An antibody Fv against a Pseudomonas DUF3077 protein

The starting design is an antibody Fv that sits across a strand of a DUF3077 domain-containing protein from Pseudomonas, reaching a loop on one side and a helix on the other. All structures and outcomes here are computed, so the effects on binding are informed guesses and not measurements.

Target sequence: MKLKTTGVATFACDTPKGKVELLRVMPGLAAEEVLQDVVKMLSCMTELTRRAMARPDDVEVLMRSGYYLNGMAKALVEDLLLGLHGESGATAH

Starting design: VH: EVQLVQSGAEVKKPGESLRISCKGSGYYKIALKIEWVRQMPGKGLEWMGDIKLDDSAFNYSPSFQGHVTISADKSISTAYLQWSSLKASDTAMYYCARPNQSLGPMFAYWGQGTLVTVSS VL: DIVMTQTPLSLPVTPGEPASISCKSSQSLTVPDEDLNGLTWYLQKPGQSPQLLIYWASNRDSGVPDRFSGSGSGTDFTLKISRVEAEDVGVYYCQNNYSMHYTFGQGTKLEIK

Predicted complex (target, then binder):
Amino acid sequence: MKLKTTGVATFACDTPKGKVELLRVMPGLAAEEVLQDVVKMLSCMTELTRRAMARPDDVEVLMRSGYYLNGMAKALVEDLLLGLHGESGATAH
Amino acid sequence: EVQLVQSGAEVKKPGESLRISCKGSGYYKIALKIEWVRQMPGKGLEWMGDIKLDDSAFNYSPSFQGHVTISADKSISTAYLQWSSLKASDTAMYYCARPNQSLGPMFAYWGQGTLVTVSS
Amino acid sequence: DIVMTQTPLSLPVTPGEPASISCKSSQSLTVPDEDLNGLTWYLQKPGQSPQLLIYWASNRDSGVPDRFSGSGSGTDFTLKISRVEAEDVGVYYCQNNYSMHYTFGQGTKLEIK
């Protein structure tokens, strides 16, 4: 597969001033490598959730960690989807 | 096709408020983002900031943060640029733009511009 | 923020002759490991909105004549017009797309002398 990231998608997080675009997906990354990293992020989120259910005193830090991993994984997948849908350009509309 | 249509020219006095708009036409797509650019009379282009239409996530240039407000209404595919109290130095042409989402962040599509004139 | 510096700021050219515009950035615009450069060129013709010319330093946008070419990497970039035509008059801008703060160069006004 020759799909690469476009660098358009961003990770945004909540701040007191509103939702701020904080990080951008780096352009030119190979899709297979990115998806492998997304799988790892999803595995980490599964483990963070499991530990949060078992460790009530740690729920905030565990869920906050999951929030960031989820946002980054979503941005990576969104960026790859943008590359897939727009490659022909003329038919994207 | 992709088109960006901006609201009409404005003539205002210092201290007045103003909101101008940029409406995207075409398909609703994920992560649609609108960029704002200022061009003062006889001067170059200045990137002001941007907003994602789907969740209103924003990113301001340090030079413009706190001086303007960028907002969006995704139900009508529209981004806004707003001043609470205009100054004469806000006199400029204001463009909106957006990337070609599949190629990268470059500003591939531009609106026609909105001329804002602020004079006493 | 990345500062973009264009030279010259004014470029009078005789029709049919070549033109060259330099753009330098205060930081490298090269994406690591991909040899990809986040540098874009625009043309703003008199009385018009800017239009995209070159993206990723060297790729012409659809409909841009092949007399326009972009080159460079890192911090040094060049836009060349092999044979200037009357329709090429306007202001040329470079722009950083490497960072999320998309700063522009000052512009280069190309005019026919």
């Amino acid at each position: 597969m020759k799909l690469k990231t476009t660098g358009v998608a961003t990770f945004a997080c909540d701040t007191p001033k509103g939702k701020v675009e904080l990080l951008r997906v780096m352009p030119g990354l190979a899709a297979e490598e990115v998806l492998q990293d997304v799988v790892k992020m999803l595995s980490c989120m599964t483990e963070l959730t499991r530990r949060a259910m078992a460790r009530p005193d740690d729920v905030e830090v565990l869920m906050r960690s999951g929030y960031y991993l989820n946002g980054m994984a979503k941005a990576l997948v969104e960026d790859l989807l943008l590359g897939l849908h727009g490659e022909s350009g003329a038919t994207a509309h | 096709e992709v088109q960006l249509v901006q609201s009409g020219a404005e003539v205002k006095k210092p201290g007045e408020s103003l909101r101008i708009s940029c409406k995207g036409s075409g398909y609703y797509k994920i992560a649609l983002k609108i960029e704002w650019v200022r061009q003062m009379p006889g001067k170059g282009l200045e990137w002001m900031g941007d907003i994602k239409l789907d969740d209103s996530a924003f990113n301001y240039s340090p030079s413009f943060q706190g001086h303007v407000t960028i907002s969006a209404d995704k139900s009508i595919s529209t981004a806004y640029l707003q001043w609470s109290s205009l100054k004469a130095s806000d006199t400029a042409m204001y463009y909106c733009a957006r990337p070609n989402q599949s190629l990268g962040p470059m500003f591939a599509y531009w609106g026609q511009g909105t001329l804002v004139t602020v004079s006493s | 923020d990345i500062v973009m510096t264009q030279t010259p700021l004014s470029l009078p050219v005789t029709p049919g002759e070549p033109a060259s515009i330099s753009c330098k950035s205060s930081q490298s615009l090269t994406v690591p490991d991909e040899d990809l450069n986040g540098l874009t060129w625009y043309l703003q013709k008199p009385g018009q909105s800017p239009q995209l010319l070159i993206y990723w330093a060297s790729n012409r946008d659809s409909g841009v004549p092949d007399r326009f070419s972009g080159s460079g990497s890192g911090t040094d970039f060049t836009l060349k017009i092999s044979r200037v035509e009357a329709e090429d008059v306007g202001v040329y801008y470079c722009q950083n797309n490497y960072s999320m703060h998309y700063t522009f160069g000052q512009g280069t006004k190309l005019e026919i002398k």

Residues are numbered sequentially along each chain, without an antibody numbering scheme. In CDR-H2, heavy-chain Phe58 makes backbone hydrogen bonds with target Lys19 and Glu21, and heavy-chain Lys33 forms a salt bridge with that glutamate. Light-chain CDR-L3 follows the strand to target Arg24, while light-chain Val31 and Trp56 rest on the loop at target Pro27. Each trial mutates the best design so far, which I call the template.

The first trial combines heavy-chain N59R and P105Q, and the modelled interaction gets much weaker. In the template, heavy-chain Asn59 packs against target Glu21, and heavy-chain Pro105 grazes target Thr6, Val8 and Arg24. The mutant cannot be placed with confidence. Arginine may crowd the strand, or losing proline may loosen CDR-H3, but the two cannot be separated.

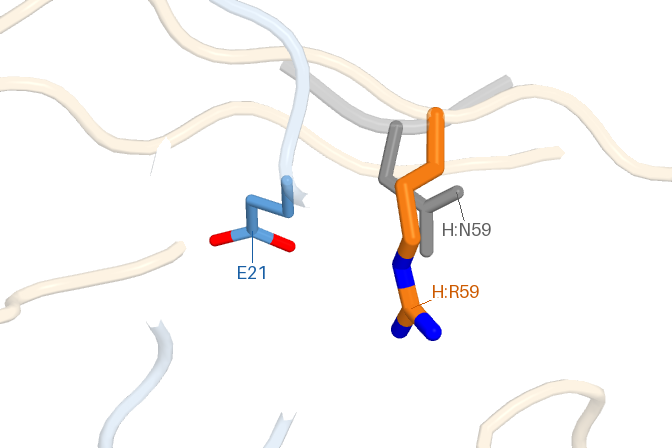
Heavy-chain N59R beside target Glu21, with the old side chain gray, the new one orange and target residues blue. Here and below, any dashes link polar atoms that lie close in one sampled model; the text follows the consensus of the predictions, so the two can differ.

Heavy-chain A57K also underperforms badly in silico. The original alanine lies against target Lys19, and with lysine in its place no reliable pose emerges. A long, positive side chain is plausibly a poor fit so close to another lysine.

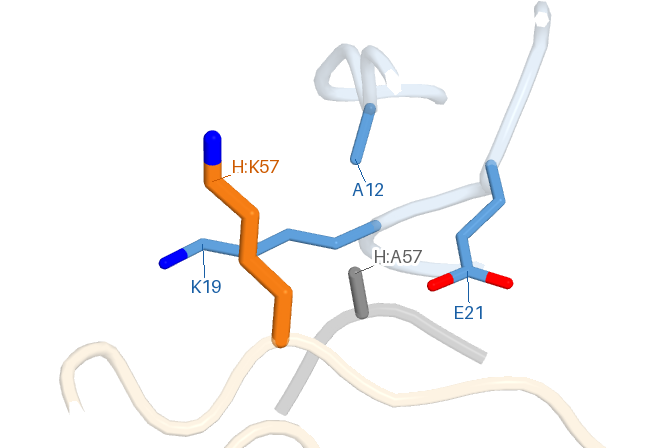
Heavy-chain A57K with target Ala12, Lys19 and Glu21.

Light-chain N37Q and M100I together are predicted to be harmful. Light-chain Asn37 has no stable contact, whereas light-chain Met100 lies along the target strand from Glu21 to Arg24. Branched isoleucine might follow that surface less well than flexible methionine, but the pose is uncertain and either mutation could be responsible.

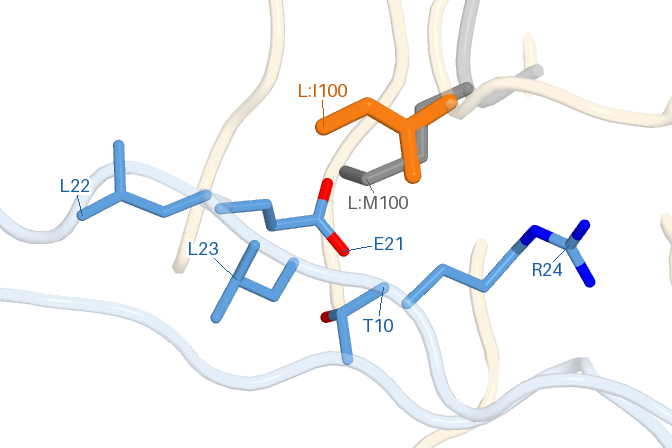
Light-chain M100I with target Thr10 and Glu21 through Arg24.

With light-chain V31F, the modelled interaction gets stronger. Phenylalanine covers the same target residues as valine, Met26 and Pro27, and light-chain Leu36 now joins in on Pro27. The ring probably buries more of this nonpolar patch. This design becomes the template.

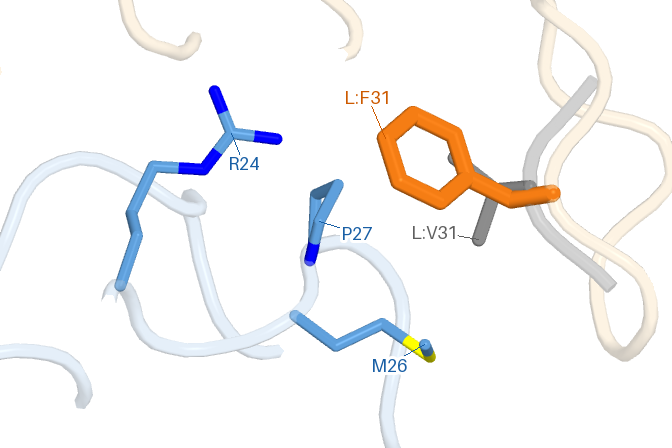
Light-chain V31F with target Arg24, Met26 and Pro27.

Heavy-chain D50R is predicted to be harmless but no help. The aspartate sits near a like charge, target Glu21, and arginine turns that into a salt bridge. However, heavy-chain Lys52 loses its hydrogen bonds to target Thr10 while heavy-chain Lys33 picks up one there, and such reshuffling may offset the benefit. The template stays.

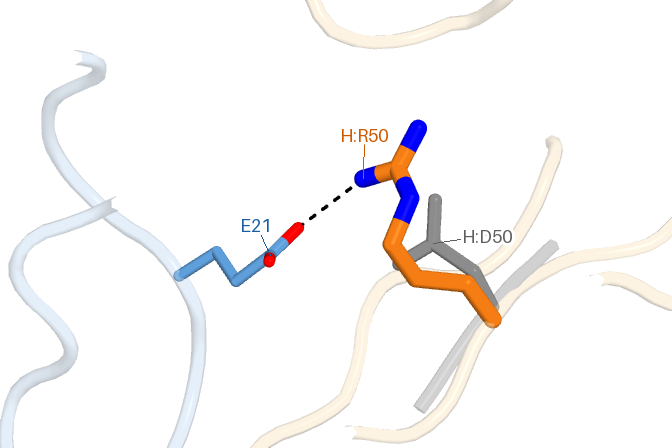
Heavy-chain D50R with target Glu21.

Heavy-chain Y109F comes out level by the score and is not kept. The tyrosine only brushes target Glu87 and Ser88. Phenylalanine packs on Glu87, while light-chain Met100 slips off target Leu22. The hydroxyl seems to matter little at this edge.

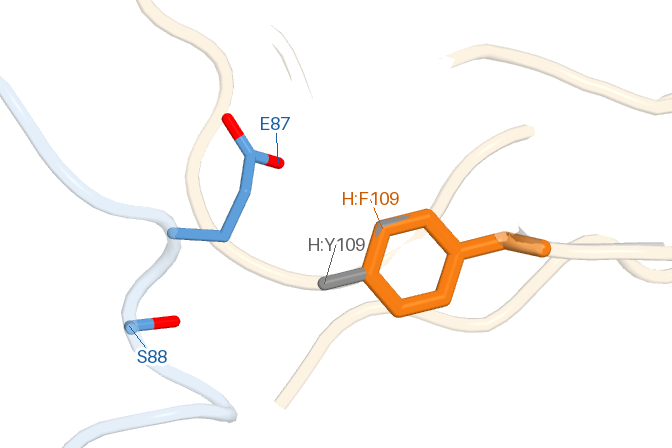
Heavy-chain Y109F with target Glu87 and Ser88.

Heavy-chain D55E outperforms the template in silico. Aspartate merely packs on target Lys19, but glutamate, one methylene longer, forms salt bridges with both target Lys19 and Lys74 and touches target Ala12. Heavy-chain Lys52 also gains a salt bridge with target Glu78. Linking strand and helix in this way apparently outweighs the new glutamate's own proximity to Glu78. The mutation is carried forward.

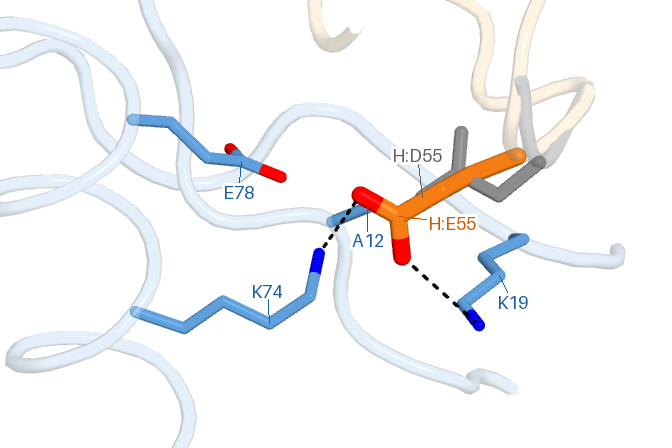
Heavy-chain D55E with target Ala12, Lys19, Lys74 and Glu78.

The pairing of heavy-chain K52R with light-chain E34N is superior by the score. Arginine keeps the lysine's contacts, including the hydrogen bond to the target Thr10 backbone and the salt bridge with target Glu78. Light-chain residue 34 trades a salt bridge with target Lys4 and packing on Gly28 for a hydrogen bond to the target Pro27 backbone, and light-chain Phe31 and Pro32 settle onto target Met26. A snugger CDR-L1 could explain the gain, but neither mutation can be credited alone. Both enter the template.

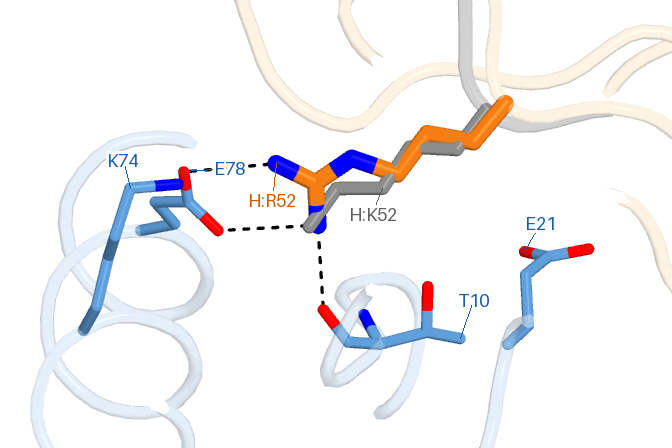
Heavy-chain K52R with target Thr10, Glu21, Lys74 and Glu78.

Heavy-chain E55D restores the aspartate, and the modelled interaction gets weaker. The shorter side chain still pairs with target Lys19 but no longer reaches target Lys74 or Ala12, and heavy-chain Arg52 loses its salt bridge with target Glu78. This supports the idea that length matters here as well as charge, and glutamate stays.

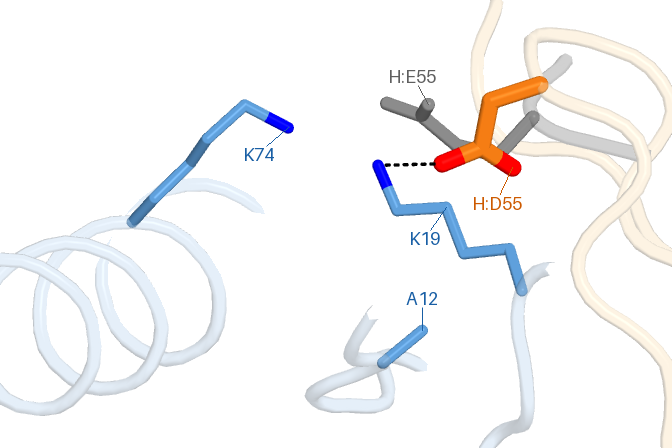
Heavy-chain E55D with target Ala12, Lys19 and Lys74.

Light-chain D61E makes no real difference in silico. Neither acid at this CDR-L2 position holds a lasting contact with the target, so the extra length has nothing to reach. The template is unchanged.

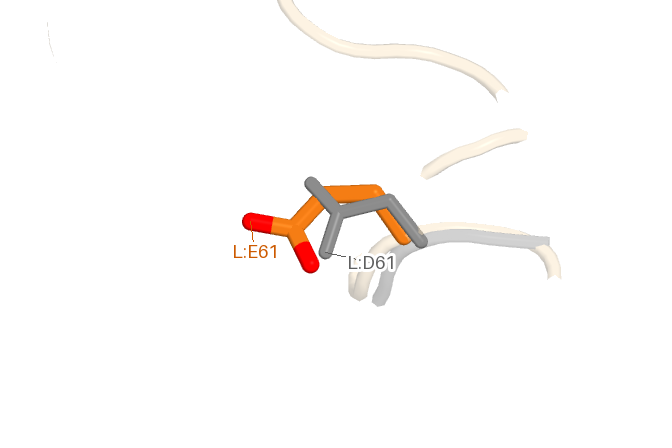
Light-chain D61E, with no target residue close enough to draw.

For light-chain N34S, the predicted effect is neutral. Serine gives up the hydrogen bond to the target Pro27 backbone and packs on target Gly28 instead. That bond therefore looks dispensable, although asparagine remains in the template.

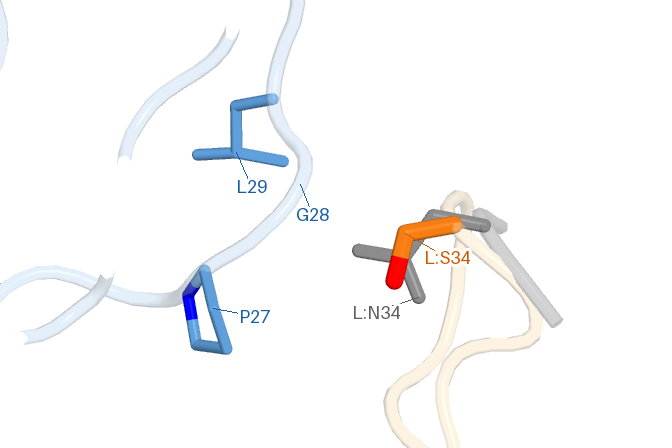
Light-chain N34S with target Pro27, Gly28 and Leu29.

Light-chain Y98I is likewise predicted to be harmless, and is not adopted. Tyrosine and isoleucine both hydrogen-bond to target Arg24 through their own backbone, which presumably explains why the side chain can change.

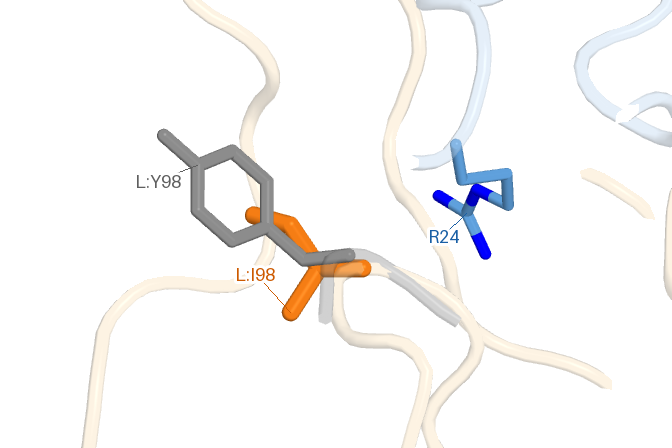
Light-chain Y98I with target Arg24.

Heavy-chain D50G and S56I together leave the modelled interaction about where it was. Glycine removes the like charge near target Glu21, and isoleucine skims target Lys19 just as serine does. Meanwhile heavy-chain Phe58 loses its packing on the target from Gly18 to Val20. Gains and losses may cancel, and neither mutation is kept.

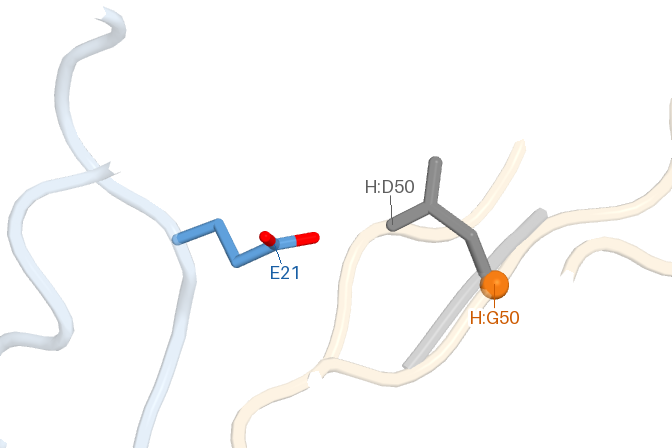
Heavy-chain D50G with target Glu21.

The combination of heavy-chain A31M and D50K is inferior by the score. Alanine packs on target Ala9, and methionine extends from there to target Glu78 and Leu82. Lysine replaces the repulsion from target Glu21 with a salt bridge. Elsewhere, heavy-chain Ala57 leaves target Ala12 and light-chain Phe31 leaves target Met26. The added bulk may shift the Fv, but the contacts do not settle which mutation is at fault.

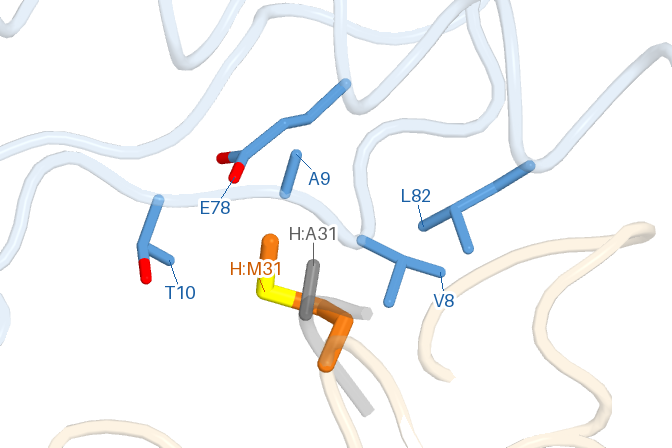
Heavy-chain A31M with target Val8, Ala9, Thr10, Glu78 and Leu82.

Light-chain L36I performs on a par with the template in silico and is left out. Both isomers pack on target Pro27, so this contact seems indifferent to where the side chain branches.

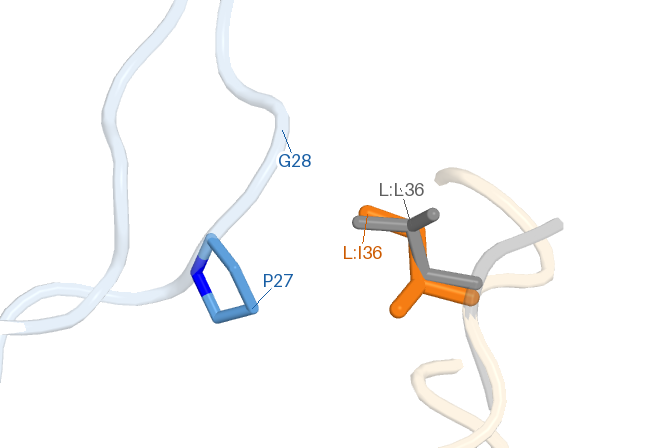
Light-chain L36I with target Pro27 and Gly28.

The best design overall comes from the eighth trial and carries heavy-chain K52R and D55E with light-chain V31F and E34N. It far outperforms the starting design in silico, although confidence in its predicted interface is only moderate.

Final design: VH: EVQLVQSGAEVKKPGESLRISCKGSGYYKIALKIEWVRQMPGKGLEWMGDIRLDESAFNYSPSFQGHVTISADKSISTAYLQWSSLKASDTAMYYCARPNQSLGPMFAYWGQGTLVTVSS VL: DIVMTQTPLSLPVTPGEPASISCKSSQSLTFPDNDLNGLTWYLQKPGQSPQLLIYWASNRDSGVPDRFSGSGSGTDFTLKISRVEAEDVGVYYCQNNYSMHYTFGQGTKLEIK

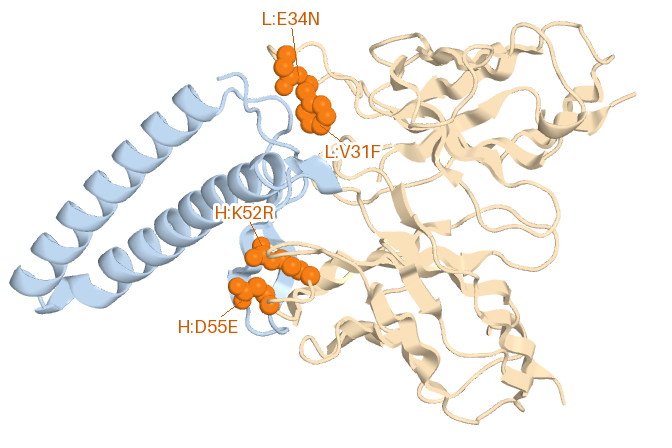
The final complex, with the target pale blue, the binder pale orange and side chains that differ from the start as orange spheres.

For this target, the predictions favor a binder that holds the strand from Lys19 to Arg24, using the backbone of heavy-chain Phe58 and of light-chain residues 97 to 99, with light-chain Met100 packed alongside. Where strand meets helix, they favor glutamate at heavy-chain 55, long enough to reach target Lys19 and Lys74, and a basic residue at heavy-chain 52 facing target Glu78. At target Met26 and Pro27, they favor an aromatic ring at light-chain 31, backed by leucine or isoleucine at light-chain 36. Asparagine and serine serve equally at light-chain 34.

The changes to avoid are lysine at heavy-chain 57, where alanine fits, and a shorter acid at heavy-chain 55. Heavy-chain 31, 59 and 105 and light-chain 37 and 100 deserve caution, though their mutations lose only in pairs. Target Glu21 already has a partner in heavy-chain Lys33, and no design that adds a positive charge beside it is predicted to bind more strongly.